# A nanobody against a Methanosarcina PKD domain

The surface covered by our nanobody was a face of β-strands with a loop alongside. An isoleucine and a phenylalanine offered hydrophobic contact, amid lysines, serines and threonines. This surface belonged to a PKD domain-containing protein from Methanosarcina.

The target sequence: MTVKNAAGSNTVTKTEYIKIITKPVANFTSSVTSGKAPLNVKFTDTSTGTASSWIWNFGDGSKSFVENPTHKYSKAGTYTVNLTVKNASGSNTVTKTDYIKVVTKTVA

The starting nanobody: QVQLVESGGGLVQPGGSLRLSCVASGFSISSDRDYDVGWFRQAPGKEREGLSLILSRTGRPTSYSDSVKGRFTISRDNAKNTVYLQMNSLKPEDTAVYYCVAVKTLPGDFDLYWGQGTQVTVSS

Modelled complex:
Amino acid sequence: MTVKNAAGSNTVTKTEYIKIITKPVANFTSSVTSGKAPLNVKFTDTSTGTASSWIWNFGDGSKSFVENPTHKYSKAGTYTVNLTVKNASGSNTVTKTDYIKVVTKTVA
Amino acid sequence: QVQLVESGGGLVQPGGSLRLSCVASGFSISSDRDYDVGWFRQAPGKEREGLSLILSRTGRPTSYSDSVKGRFTISRDNAKNTVYLQMNSLKPEDTAVYYCVAVKTLPGDFDLYWGQGTQVTVSS
């Protein structure tokens, strides 16, 4: 009576999955880069590599960890936006300086 | 030591509501400005999805994921060091494990601290 021989199939599955995971490369796009206050901007993650988490800084004191957030800029100003993406191998940040420009109806 | 404990999950019918709670310890949700607290979920066979944060500095929610905007509301009770997720108009697609998450901001990086999760099942 053969009691068990369970090692073979599990071992094959485990050895087949040796995969190199590299740090992601952060990048993004947006629906607009300028407009009148208040301005809703849809940001889209275009990072490469398999990211598992995201942190957006919108430059106005607000953040998001949603992959593709819509953010409302309530005040006129010029805002630097960055996105940090992270996976098991590390993180990467892209910063787009003065990326969003929000104006009022009357500019002094 | 940062710890997050979720509660309030369960089985609910489509169109129903649930309120999730997350009790934080080891930091203050309102005064430790390096930490922002929010909610993630992971549905079966899908990648994790961030839903919204509450900013420590202002107590205001950030933008919601499009999948839950208008239906879910994040809030906090500073005295109880607790963050909530009010989930209304629930759909079968909302079936997931819901995680409370603390985001610690670092220069050019961040750390995530996860609760153990609470199951929400939306089913007839």

Numbering ran sequentially along each chain, with no antibody scheme. Every structure and binding outcome here came from computation, with nothing measured. At each step, a script changed the best design so far, and the result was compared with that design.

## CDR3 and the edge of CDR2

We began with D111->F, which the calculation treated as neutral. This CDR3 aspartate had formed a salt bridge with the target's K86, which phenylalanine only grazed. The binder's D109 also paired with that lysine, perhaps making the bridge dispensable. D111 stayed.

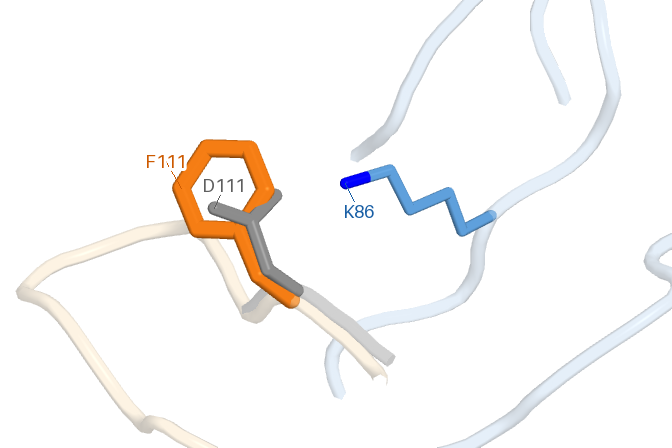
D111->F beside target K86, with the old side chain gray, the new one orange and target residues blue. These views use one predicted model apiece and draw its polar contacts as dashes; the text goes by what most predictions agree on, which may be fewer bonds.

T105->W, also in CDR3, was disfavored. Threonine had hydrogen-bonded to the target's K63, whereas tryptophan lay against that lysine and I55, and the binder's F110 lost touch with target W54. The added bulk apparently did not repay the lost polar contact.

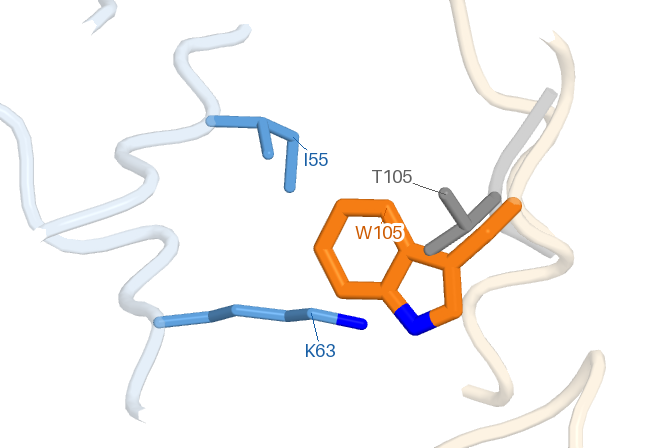
T105->W with target I55 and K63.

In CDR2, R57->H was predicted to be tolerated, without gain. Arginine had only brushed the target's G61, and histidine found no lasting partner, so little changed at the interface. R57 remained.

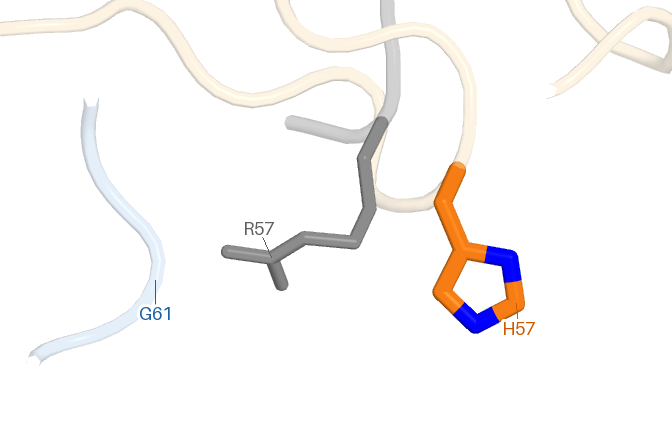
R57->H with target G61.

T105->E outperformed the starting design in silico. Glutamate turned the hydrogen bond to target K63 into a salt bridge, hydrogen-bonded to target N57 and rested against target I55. Nearby, the backbone of binder G108 switched its hydrogen bond from target T93 to S91. Longer reach and a negative charge probably suited this spot beside a lysine, and E105 was carried forward.

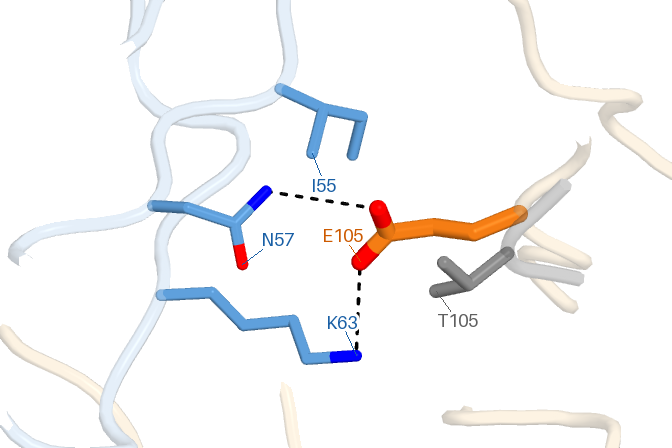
T105->E with target I55, N57 and K63.

D109->Y scored below the best design so far. Aspartate had made a salt bridge with target K86 and a hydrogen bond to S91, while tyrosine merely skimmed the target's T84 and S91. Of the acidic residues facing that lysine, D109 seemed to matter more than D111.

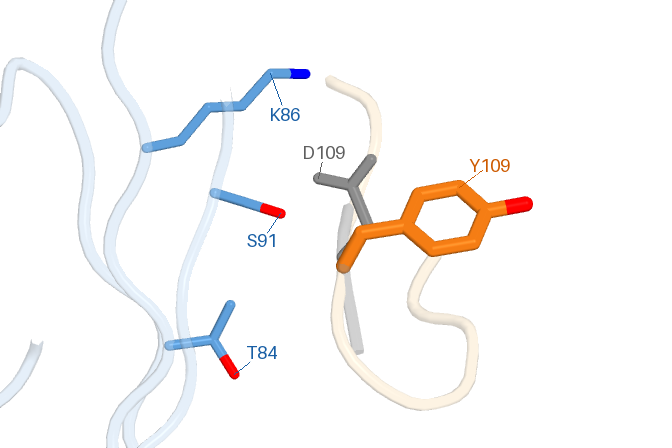
D109->Y with target T84, K86 and S91.

## The strand face and its neighboring loop

F110->W + L112->T was predicted to be severely damaging. Tryptophan kept phenylalanine's contacts along the target's strands and added V85, while threonine gave up leucine's faint touch on target S53. The binder's V103 and E105 also came away from target I55, and its D66 lost a salt bridge to target K42. This step could not separate the effects of the two changes.

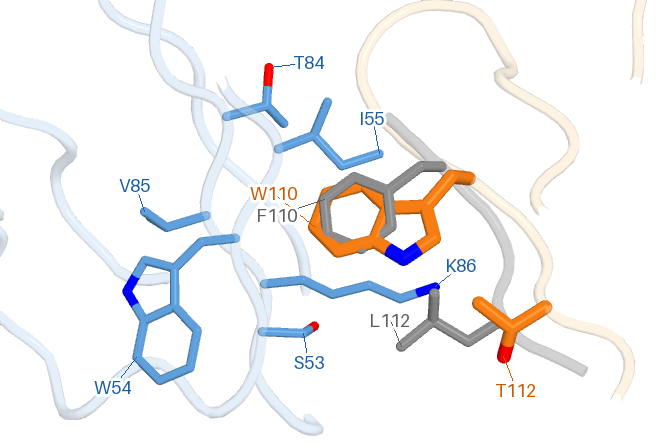
F110->W + L112->T with target S53, W54, I55, T84, V85 and K86.

T62->Y, in CDR2, underperformed in silico. Threonine had leaned on target K63, and tyrosine spread onto S64 and F65 as well. However, binder S63 lost its hydrogen bond to the backbone of target T70, and binder D111 its bridge to target K86. Accommodating the ring may have disturbed those polar contacts.

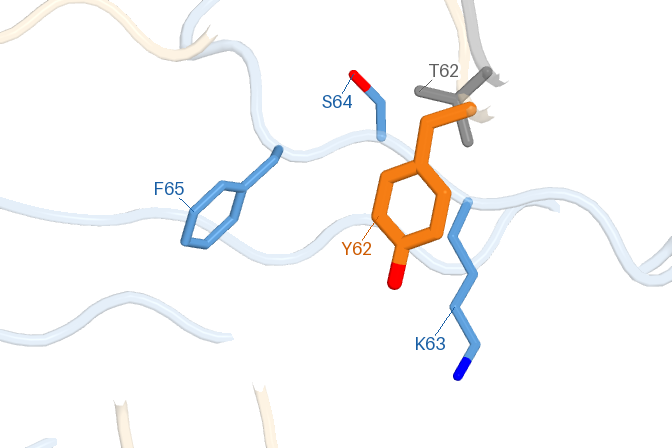
T62->Y with target K63, S64 and F65.

The calculation strongly disfavored L112->V. Leucine had only grazed target S53, and valine made no persistent contact. So small a difference in contacts did not explain so large a drop.

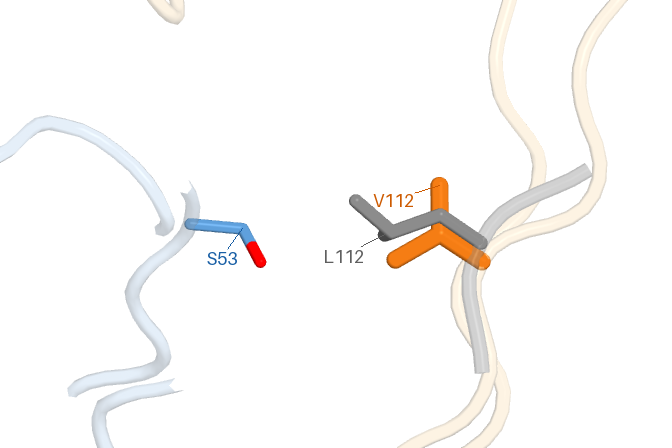
L112->V with target S53.

V103->A, in CDR3, was predicted to be advantageous. Valine had touched target I55 and F65, and alanine kept only F65. Meanwhile the framework gained contacts, with binder F40 meeting target S53 and W54, and binder R48 meeting target S52. A smaller side chain may have let the framework settle closer, outweighing the contacts lost between binder L55, D66 and E105 and target K63, K42 and I55, respectively. A103 was carried forward with E105.

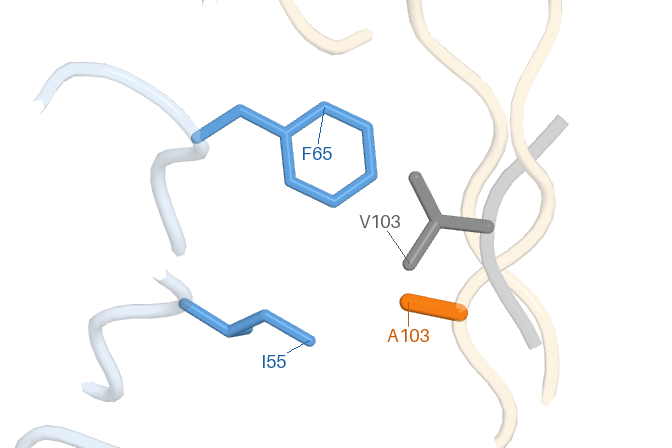
V103->A with target I55 and F65.

## Around CDR2 and the target loop

D36->L + L55->W scored far below that design. In CDR1, leucine replaced a salt bridge to target K63 with nonpolar contact on K63 and F65. In CDR2, tryptophan extended beyond target S62 onto G61 and K63. The nanobody shifted, and its F40 left target S53 and W54. Lost charge, added bulk or both could have been responsible.

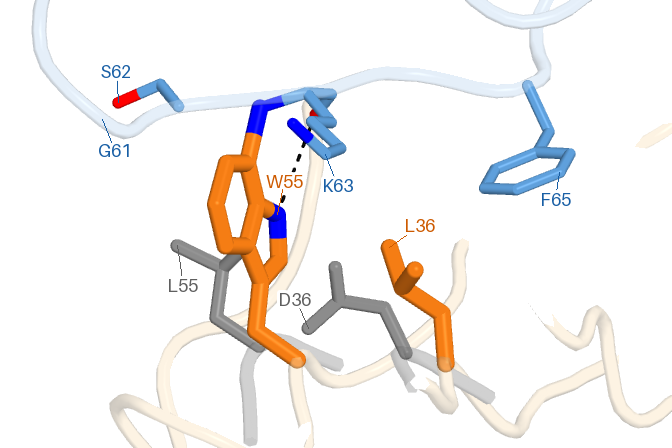
D36->L + L55->W with target G61, S62, K63 and F65.

R57->K scored about level with the best design so far. Arginine had lightly touched target D60 and G61, and lysine kept the charge without a stable contact. Binder L55 regained target K63 and binder D66 regained target K42, to no net benefit, so the change was not kept.

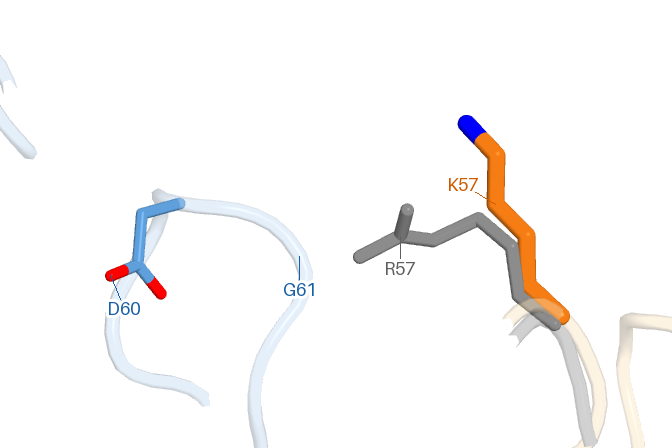
R57->K with target D60 and G61.

L55->T + D109->Y was disfavored by the calculation. Threonine only skimmed the loop where leucine had rested on target S62. Tyrosine again forfeited the bridge to target K86, and binder G108 lost its backbone hydrogen bond to target T93. Since D109->Y had already underperformed alone, threonine's share remained uncertain.

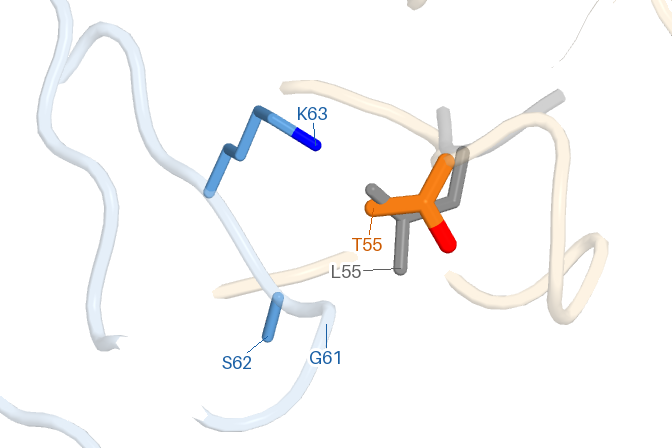
L55->T with target G61, S62 and K63.

R57->I underperformed in silico. Like histidine and lysine, isoleucine found no steady partner in place of arginine's glancing contacts. This time, though, binder F40 and R48 lost their hold on the target strand from S52 to W54, even as some other contacts returned. This peripheral position may have preferred a polar side chain.

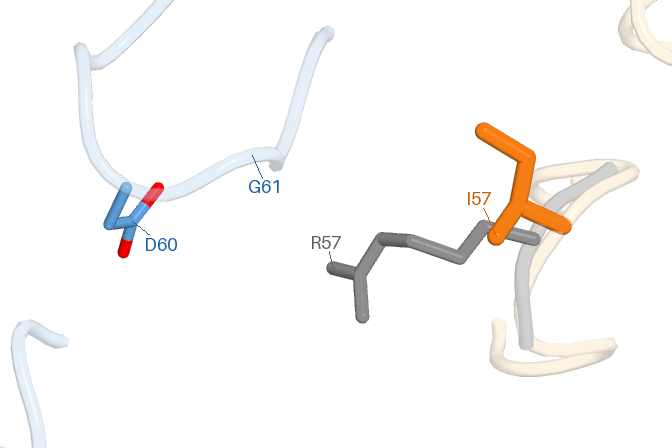
R57->I with target D60 and G61.

## Around the target's F65 and K63

L53->D + A103->F was predicted to be highly damaging. Leucine had lain against target S64 and F65. Aspartate still touched F65 and hydrogen-bonded to its backbone and to S64, while the new phenylalanine reached target I55 as well as F65. Yet binder F40, R48 and V101 lost target S53, S52 and F65, respectively. Burying a charge beside an aromatic ring and refilling the space at position 103 were both plausible costs.

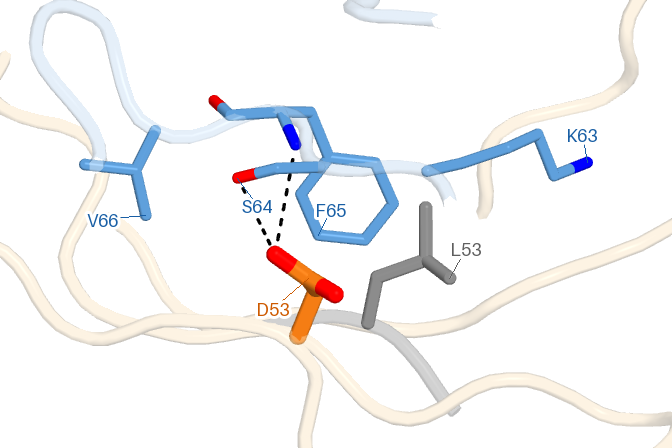
L53->D with target K63, S64, F65 and V66.

L112->Y scored far below the best design so far. By now leucine sat against target I55 and K86. Tyrosine instead met target S53 and F65 and hydrogen-bonded to the backbone of W54, while binder F40 and R48 came off that strand. Despite polar contacts gained elsewhere, tyrosine may have competed with the framework for the same surface.

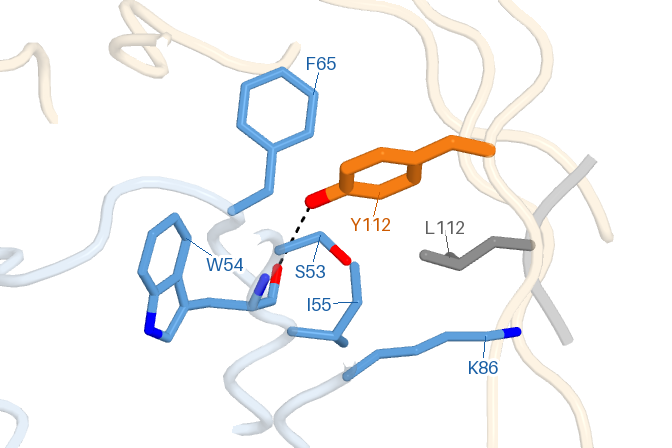
L112->Y with target S53, W54, I55, F65 and K86.

L55->D + E105->T was heavily disfavored. Aspartate only brushed target G61 and S62, giving up leucine's firmer contact with the serine. Threonine reduced the salt bridge with target K63 to a hydrogen bond and lost target N57. The framework again left target S52 to W54. Undoing the earlier glutamate gain probably contributed, although neither change was isolated here.

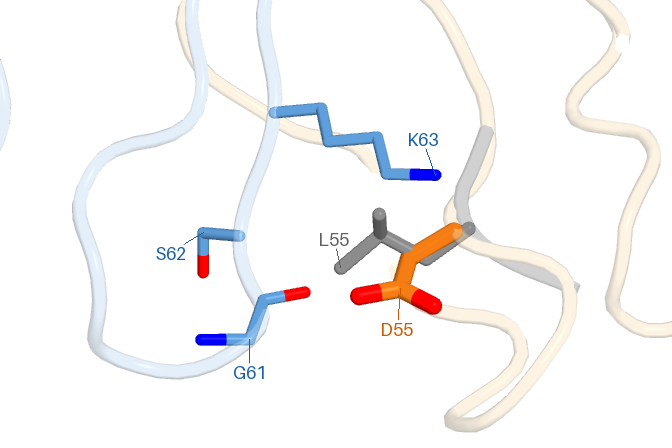
L55->D with target G61, S62 and K63.

L53->W + T62->G underperformed by a wide margin in silico. Tryptophan held target F65 but lost S64. With glycine, threonine's packing against target K63 and its hydrogen bond to that residue's backbone faded to a faint touch. The same framework contacts disappeared. An oversized ring or a more flexible CDR2 could have spoiled the fit.

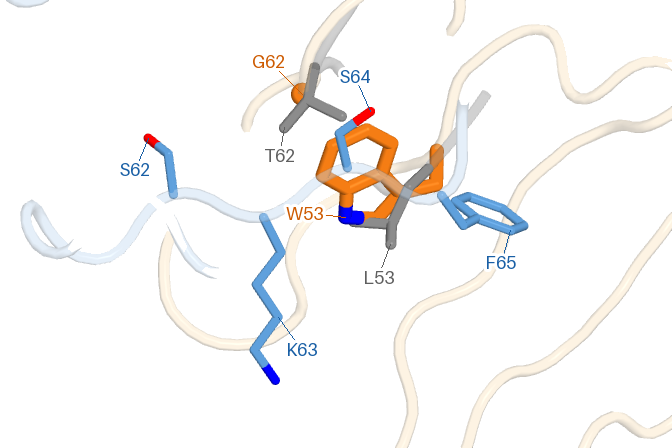
L53->W + T62->G with target S62, K63, S64 and F65.

The calculation sharply disfavored L53->F + E105->S. Phenylalanine also kept target F65 without S64, and serine offered only a hydrogen bond to target K63, losing the charge pairing and the bond to target N57. The nanobody shifted, and its framework left target S52 to W54. Either change might have driven this.

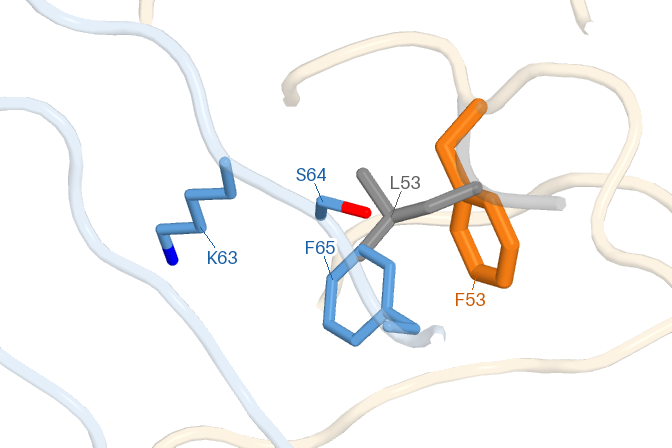
L53->F with target K63, S64 and F65.

R33->P + L112->F scored above the best design so far, and both changes were kept. Position 33, in CDR1, had no lasting target contact before or after. Phenylalanine preserved leucine's contacts with target I55 and K86 and added S53 and F65, while binder D109 regained its hydrogen bond to target S91. Lacking tyrosine's hydroxyl, the ring may have filled this space without displacing the framework. Proline might also have helped by stiffening CDR1, so the credit belonged to the pair.

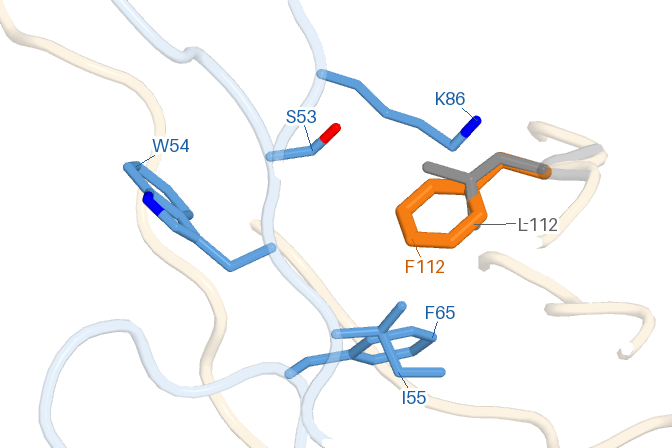
L112->F with target S53, W54, I55, F65 and K86.

## The whole interface

The overall best design carried R33->P + V103->A + T105->E + L112->F. It scored far above the start, and its interface was predicted with confidence.

Its sequence: QVQLVESGGGLVQPGGSLRLSCVASGFSISSDPDYDVGWFRQAPGKEREGLSLILSRTGRPTSYSDSVKGRFTISRDNAKNTVYLQMNSLKPEDTAVYYCVAAKELPGDFDFYWGQGTQVTVSS

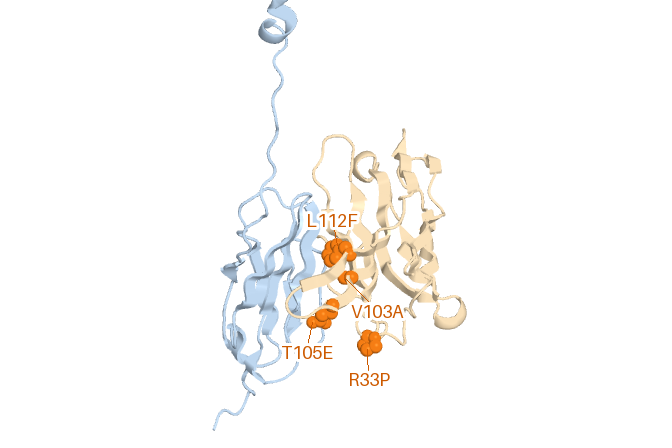
The final complex, with the target pale blue, the binder pale orange and side chains differing from the start as orange spheres.

So what did this target want? The predictions favored acidic partners for its lysines: binder D36 and E105 at target K63, and binder D109 at target K86. Around target I55 and F65, they favored carefully sized hydrophobic side chains, with leucine at binder position 53, a small alanine at 103 and phenylalanines at 110 and 112. That arrangement left room for the framework's F40 and R48 on the target strand, while binder L55 and T62 lined the target loop. The evidence for binder positions 36, 53, 55 and 110, and for phenylalanine at 112, came only from paired changes.

The predictions argued against tryptophan at binder position 105, tyrosine at 62, 109 or 112, valine at 112 and isoleucine at 57. Extra bulk was rarely rewarded, and the favored designs kept both lysines paired while fitting the hydrophobic patch without crowding it.